Replacements in an antibody Fv modelled against toxin CcdB

The antibody covers a surface of CcdB, a bacterial toxin that poisons DNA gyrase, built mainly from strands and their connecting loops. Aromatic and aliphatic side chains lie exposed there among charged and polar ones.

The target sequence is: MARFDIFRMGDALVLDCQADLLSDLPTRIVVPLLPKQKAPPAKKVLNPIFRIDQAEYVLATEFVACVDRRELGAWIGTLSHCERDVVGALNLLLTGF

The starting Fv is: VH: EVQLVESGGGLVQPGGSLRLSCAASGFTSSNYLVNWVRQAPGKGLEWVGQIIVSGSSVTTHYAESVKGRFTISRDDSKNSLYLQMNSLKTEDTAVYYCARNEGYIIIGFAYWGQGTTVTVSS VL: DIVMTQTPLSLSVTPGQPASISCKSSQSLTLFETMTFLNWVLQKPGQSPQRLIYEASNRASGVPDRFSGSGSGTDFTLKISRVEAEDVGVYYCMQFYSPPTFGQGTKLEIK

Computed backbone of the complex, before any changes:
């Protein structure tokens, strides 16, 4: 498991936002990825939109959650190349900047 | 141009060992998923296992038929993956393929190598 | 494991005629109605497998538009609108929603 990996979690799709230094913790901090047509209207910085395959997904940053690492299922891919947008959304959520 | 080349196949007796290689070239992403798939003579395709590389994290999964006998590993200095096969059985006789995803997403089996043949026979 | 069932297992087609292959999975392969974990793979005689259709309906690069895929959930179809001699081989559906599994294959021959 690495930061910004995408996992299937049951019928959900989540982005793993746990720092790699803290990968040994029994929990992971994750943010849901929702298909654009099922997501609330995206806020410019808070909810970046990513293209995954043939569809767009909204990072639902305000729904960030702590989960047991054993709940993470199949590895779908990674958004590690999108670090700026993800970190920007988390910074806005947590600090207001 | 992207390319996958399997090698290391051959004839081996039951109980023996063999190490297959999957050499990758032309890929730009350091994050990837590679599957090993085999095909017994005159039969269909069968999944063997996979390796997921994401940053410094490496995860492997195996089919039940090979779990405990086969191990997938990597050598990034050579852009190569290995399938170590131990305690080989006659039913392991097959052409072995590696297949890799395209880009950073697991839309799997986008690229296939040419295959390498393993024959397990007395 | 998710069982993939193809029908028919063998198909003999006159050149220029259409062909259709059915694939059924024992569990749904569709997430959100937007992500479908099903590919079609073609293995031509003496060659390695090659990706034909990804995510049920998207043609891989270089695949002629006479090939089309459709379906969602548990029922999927591959169609060839006009079969050509170069289309001979074995067609596999496969899933990657869980540990990957393949259908039995459908051998396409020219009549």
């Amino acid at each position: 498991m690495a930061r910004f990996d995408i996992f299937r979690m049951g019928d959900a799709l989540v982005l793993d936002c746990q720092a790699d230094l803290l990968s040994d913790l029994p929990t992971r901090i994750v943010v849901p990825l929702l298909p654009k047509q099922k997501a609330p209207p995206a806020k410019k910085v808070l909810n970046p939109i990513f293209r995954i395959d043939q569809a767009e997904y909204v990072l639902a940053t305000e729904f960030v959650a702590c989960v047991d690492r054993r709940e993470l299922g199949a590895w779908i891919g990674t958004l590690s190349h999108c670090e700026r947008d993800v970190v920007g959304a988390l910074n806005l959520l947590l600090t207001g900047f | 141009e992207v390319q996958l080349v399997e090698s290391g196949g051959g004839l081996v007796q039951p109980g023996g060992s063999l190490r297959l290689s999957c050499a990758a070239s032309g890929f730009t992403s350091s994050n990837y998923l590679v599957n090993w798939v085999r095909q017994a003579p005159g039969k269909g395709l069968e999944w063997v296992g996979q390796i997921i590389v994401s940053g410094s994290s490496v995860t492997t999964h195996y089919a039940e038929s090979v779990k405990g006998r086969f191990t997938i590993s990597r050598d990034d200095s050579k852009n190569s993956l290995y399938l170590q096969m131990n305690s080989l059985k006659t039913e392991d006789t097959a052409v072995y393929y590696c297949a890799r995803n395209e880009g950073y997403i697991i839309i799997g089996f986008a690229y296939w190598g040419q295959g390498t043949t393993v024959t397990v026979s007395s | 494991d998710i069982v993939m069932t193809q029908t028919p297992l063998s198909l003999s087609v006159t050149p220029g005629q259409p062909a259709s292959i059915s694939c059924k999975s024992s569990q749904s392969l569709t997430l959100f109605e937007t992500m479908t974990f099903l590919n079609w793979v073609l293995q031509k005689p003496g060659q390695s497998p090659q990706r034909l259709i990804y995510e049920a309906s998207n043609r891989a690069s270089g695949v002629p538009d006479r090939f089309s895929g459709s379906g969602s959930g548990t029922d999927f179809t591959l169609k060839i609108s006009r079969v050509e001699a170069e289309d001979v081989g074995v067609y596999y559906c496969m899933q990657f929603y869980s540990p990957p599994t393949f259908g039995q294959g459908t051998k396409l021959e020219i009549k």

Every complex here is a computed model, and every outcome is a prediction drawn from those models rather than a measurement. Numbering runs sequentially along each chain, not by an antibody scheme. Antibody residues are labelled heavy-chain or light-chain, and each variant is compared with the parent sequence, the best design up to that point.

We begin with light-chain F32Y in CDR-L1, where the phenylalanine rests against target A12, L13, P35 and Y57. Put simply, the replacement is predicted to make the Fv stick far more tightly. Tyrosine keeps that packing and hydrogen-bonds to the backbone of target L13 and L33, so its hydroxyl probably anchors the ring. CDR-H3 also shifts, with heavy-chain Y104 giving up its backbone bond to target T78 and meeting I52, D53 and G77. This becomes the parent sequence.

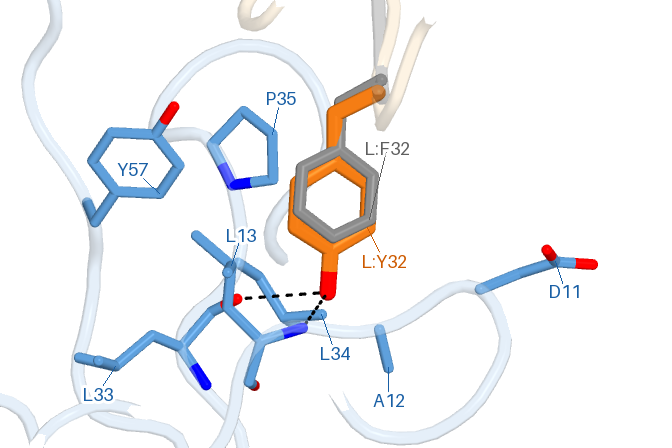
Light-chain F32Y beside target L13, L33, P35 and Y57, with the old side chain gray, the new one orange and the target blue. The close-ups each come from a single predicted structure, whose polar contacts are dashed; the text follows the consensus of the predictions, so the two can differ.

The next variant combines heavy-chain I105P in CDR-H3 with light-chain Y97W in CDR-L3. The isoleucine now lies on target W75 and I76, bonding backbone to backbone with I76, while the tyrosine contacts target R8 and hydrogen-bonds to D11. When it comes to this pair, predicted binding gets better. Proline keeps the packing but has no amide hydrogen for the backbone bond. Tryptophan retains the packing and backbone hydrogen bond at R8 but loses D11. A stiffer loop or a broader ring could be responsible, and neither is isolated. Both are carried forward.

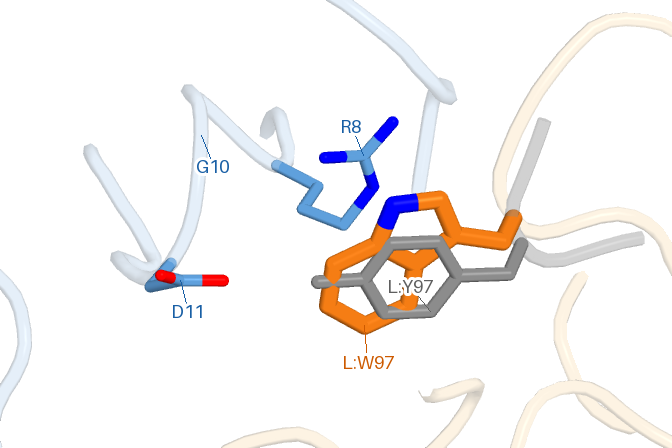
Light-chain Y97W with target R8, G10 and D11.

Light-chain Y32M removes the ring that sits among target A12, L13, P35 and Y57 and the hydroxyl bonded to the L13 backbone. Against the target, this makes for an essentially unchanged binder in the prediction, and the parent sequence stays. Methionine touches L13 and P35, and its backbone hydrogen-bonds to target K38. A flexible hydrophobic side chain can apparently compensate, so the hydroxyl is not indispensable.

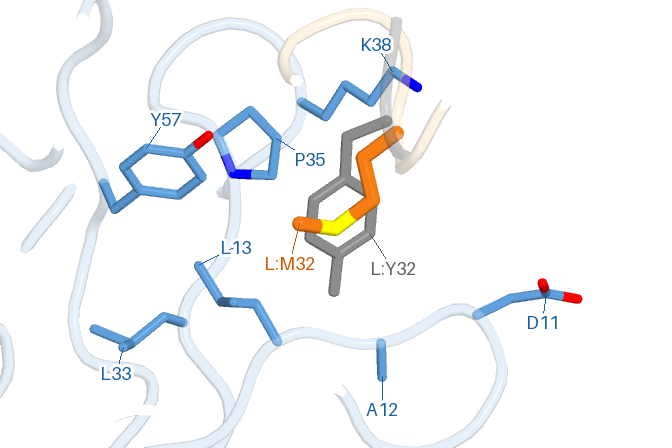
Light-chain Y32M with target L13, P35, K38 and Y57.

Light-chain Y32F comes next with its CDR-L1 neighbour T34E, replacing the tyrosine bonded to target L13 and a threonine that touches target A55 and hydrogen-bonds to Y57. The expected effect on affinity is detrimental. Phenylalanine keeps the packing and gains a backbone bond to target K38 but loses the L13 bond, while glutamate leaves A55 and Y57 for target Q37. Either replacement could carry the cost, and neither is kept.

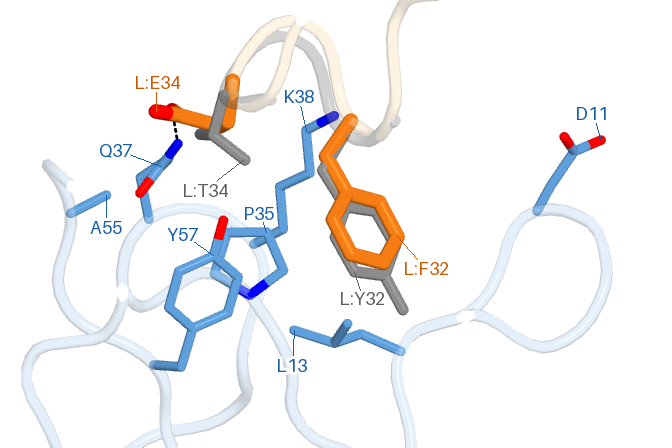
Light-chain Y32F and T34E with target L13, Q37, K38, A55 and Y57.

Light-chain M35S shortens a CDR-L1 side chain lying across target L13, Y57 and I76. This variant is predicted to associate less readily than the parent sequence. Serine hydrogen-bonds to Y57, but light-chain T34 loses its hold on that residue and on target A55. The new polar contact seems a poor exchange for hydrophobic coverage, so methionine stays.

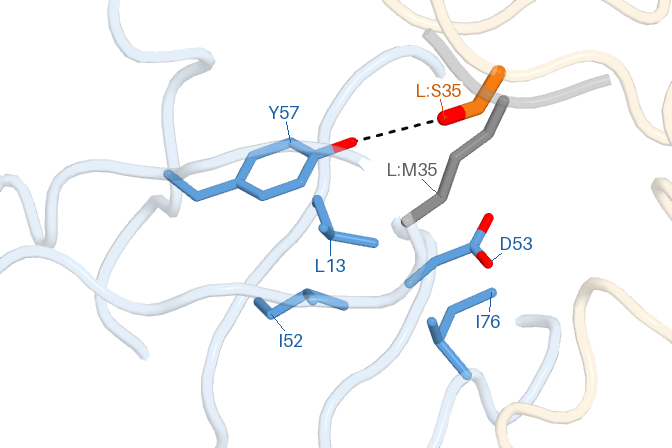
Light-chain M35S with target L13, Y57 and I76.

Light-chain Y32F and W97Y restore the starting residues where tyrosine bonds to target L13 and tryptophan leans on target R8. In short, the modelled Fv sticks less tightly. Both rings keep their packing, and the bond to target D11 returns as the L13 bond disappears. The missing hydroxyl at light-chain 32 is a plausible cause, given the first variant, though the other replacement may contribute. The pair is set aside.

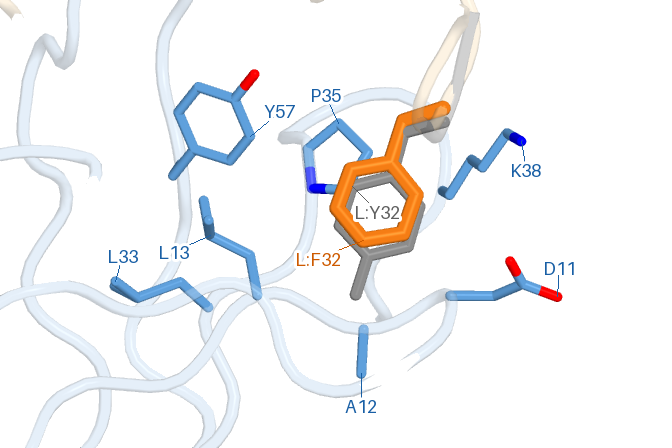
Light-chain Y32F with target A12, L13, P35 and Y57.

Light-chain W97L puts an aliphatic side chain in place of the tryptophan that covers target R8 and bonds to it through the backbone. Here computed binding gets much worse, and tryptophan is retained. Leucine still touches R8, but the hydrogen bond is gone. A flat aromatic face probably suits arginine's guanidinium group better and may help position the backbone.

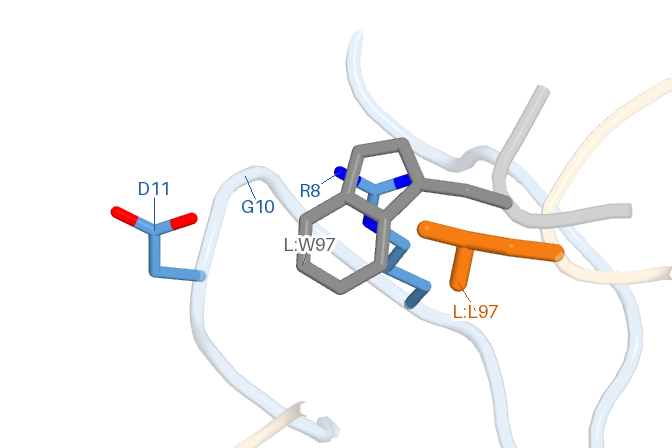
Light-chain W97L with target R8, G10 and D11.

Light-chain Y32R introduces a charge where the tyrosine nestles among target A12, L13, P35 and Y57. Against CcdB, this makes for a far worse predicted binder. Arginine abandons that patch for a salt bridge with target D11. Leaving the nonpolar surface uncovered, which methionine avoids, likely costs more than the ion pair returns. Tyrosine stays.

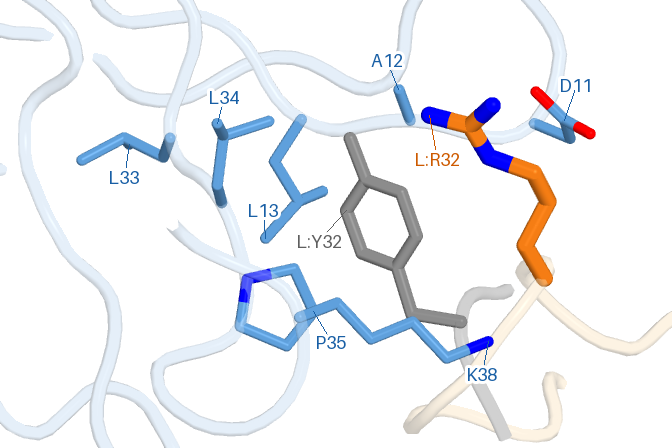
Light-chain Y32R with target D11, A12, L13 and P35.

Heavy-chain I106P, at a CDR-H3 residue touching target D53, is paired with light-chain Y32F, at the tyrosine bonded to target L13. The computed effect on affinity is strongly detrimental, and neither is kept. The model cannot place this Fv reliably on the target, so contacts offer no explanation.

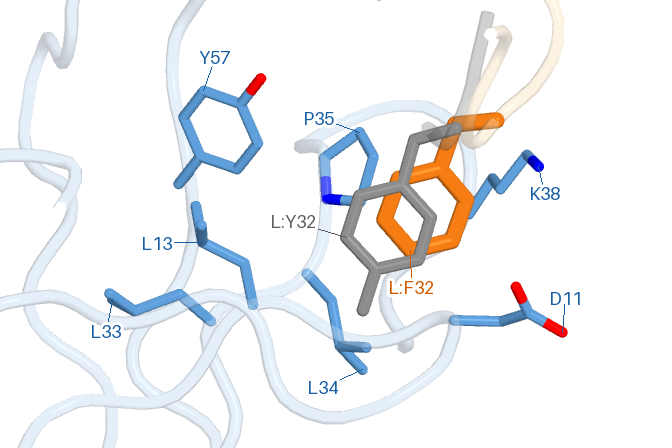
Light-chain Y32F near target L13, P35 and Y57, with the variant laid onto the parent's pose.

Heavy-chain P105V replaces the proline resting on target W75 and I76. The variant is expected to associate about as readily as the parent sequence, which is retained. Valine packs on the same residues and recovers the backbone bond to I76. That bond and proline's rigidity may be of similar worth.

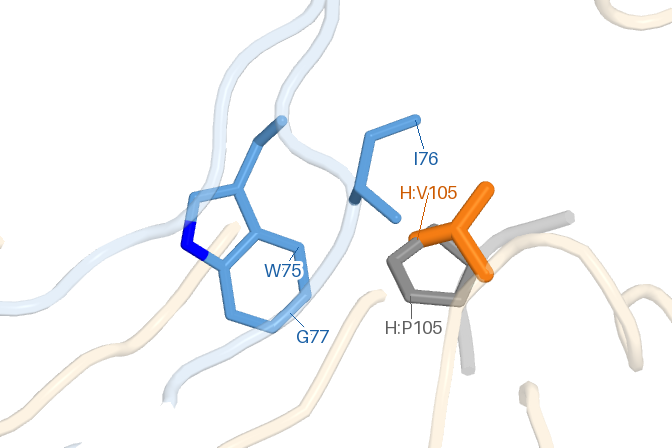
Heavy-chain P105V with target W75, I76 and G77.

Heavy-chain N31D adds a negative charge in CDR-H1, where asparagine only grazes target W75 and T78. Put simply, the Fv is predicted to stick much as before. Aspartate is just as peripheral, which probably explains the indifference, and asparagine remains.

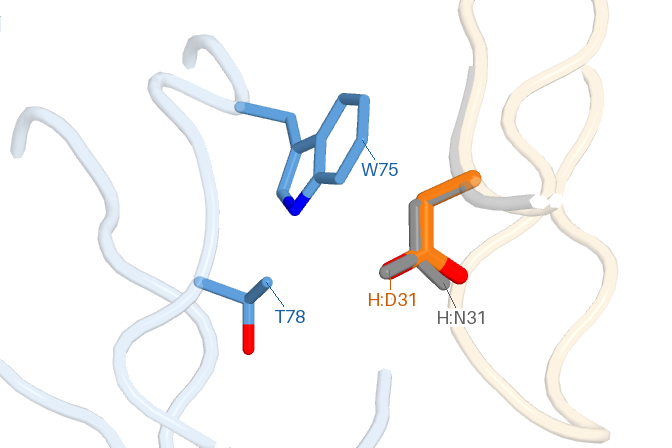
Heavy-chain N31D with target W75 and T78.

Heavy-chain A110E alters a residue near the base of CDR-H3 that makes no persistent contact with the target. With this replacement, predicted binding gets better. Glutamate makes no lasting contact either. Elsewhere, heavy-chain N31 meets target T78, light-chain T34 meets target P35, and light-chain M35 leaves target I76. These shifts do not clearly explain the gain, though an indirect effect on the loop is possible. The variant becomes the parent sequence.

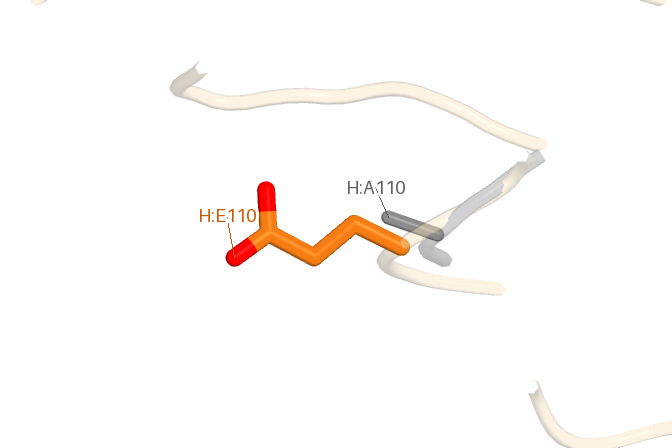
Heavy-chain A110E, with no target residue near enough to be drawn.

Heavy-chain S54K and T59G both lie in CDR-H2, where the serine hydrogen-bonds to target D5 and the threonine brushes target M1. Their expected effect on affinity is severely detrimental. Lysine forms a salt bridge with D5 and touches target W75, but glycine makes no stable contact and heavy-chain S57 loses its packing on target M1 and A2. Lysine's bulk or glycine's flexibility may unsettle the loop. Both are dropped.

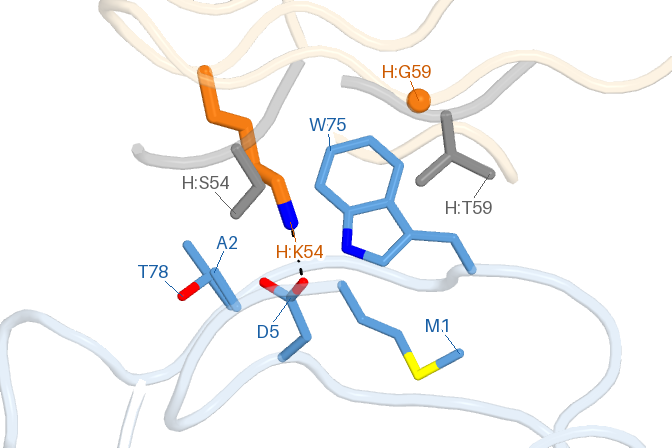
Heavy-chain S54K and T59G with target M1, A2, D5 and W75.

Heavy-chain I106P now appears alone, replacing the isoleucine beside target D53. The modelled variant associates less readily than the parent sequence. Proline moves onto target W75 and I76, while heavy-chain P105 loses W75 and CDR-L1 sheds some packing. Consecutive prolines may force the loop into a less suitable register, and isoleucine is kept.

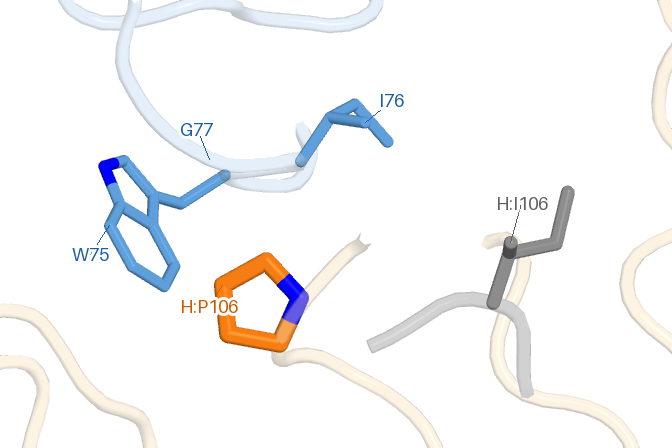
Heavy-chain I106P with target W75, I76 and G77, with the parent laid onto the variant's pose.

Heavy-chain L33D puts a carboxylate in CDR-H1 where leucine lies against target W75. This makes for a far worse binder in the prediction, and leucine stays. No dependable pose emerges, so the cost of a charge against the indole is only a chemical inference.

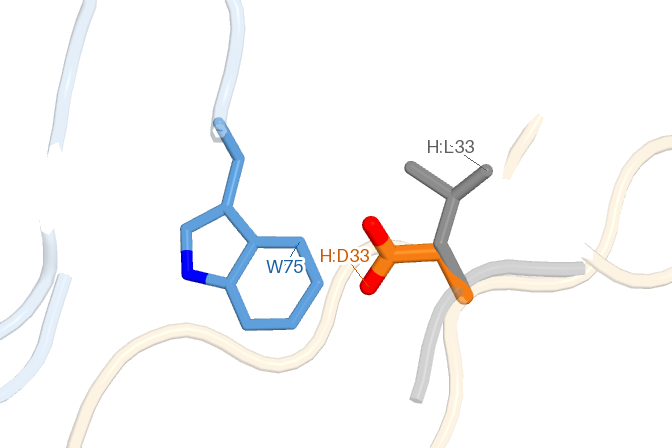
Heavy-chain L33D near target W75, with the variant laid onto the parent's pose.

The best design overall carries heavy-chain I105P and A110E with light-chain F32Y and Y97W. Its interface is modelled confidently, and it is predicted to bind far better than the start.

Its sequence is: VH: EVQLVESGGGLVQPGGSLRLSCAASGFTSSNYLVNWVRQAPGKGLEWVGQIIVSGSSVTTHYAESVKGRFTISRDDSKNSLYLQMNSLKTEDTAVYYCARNEGYPIIGFEYWGQGTTVTVSS VL: DIVMTQTPLSLSVTPGQPASISCKSSQSLTLYETMTFLNWVLQKPGQSPQRLIYEASNRASGVPDRFSGSGSGTDFTLKISRVEAEDVGVYYCMQFWSPPTFGQGTKLEIK

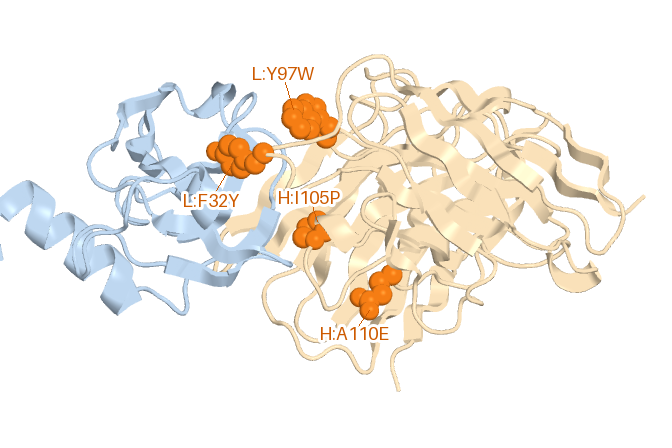
The final complex, with the target pale blue, the Fv pale orange and side chains that differ from the start as orange spheres.

On the light-chain side, the predictions favor covering the target patch around L13, P35 and Y57. Light-chain 32 does well as tyrosine, which adds bonds to the target backbone, with methionine about equal. Methionine suits light-chain 35, and an aromatic ring at light-chain 97 suits target R8. Threonine at light-chain 34 is worth keeping, though it is tested only in a pair.

On the heavy-chain side, they favor hydrophobic residues around target W75 and I76: leucine at heavy-chain 33 and proline or valine at 105, followed by isoleucine rather than proline at 106. Heavy-chain 110 prefers glutamate to alanine without any steady contact, while 31 accepts asparagine or aspartate. They argue against adding bulk and flexibility together in CDR-H2, and against trading hydrophobic packing for small polar or charged side chains, even when a new hydrogen bond or salt bridge appears.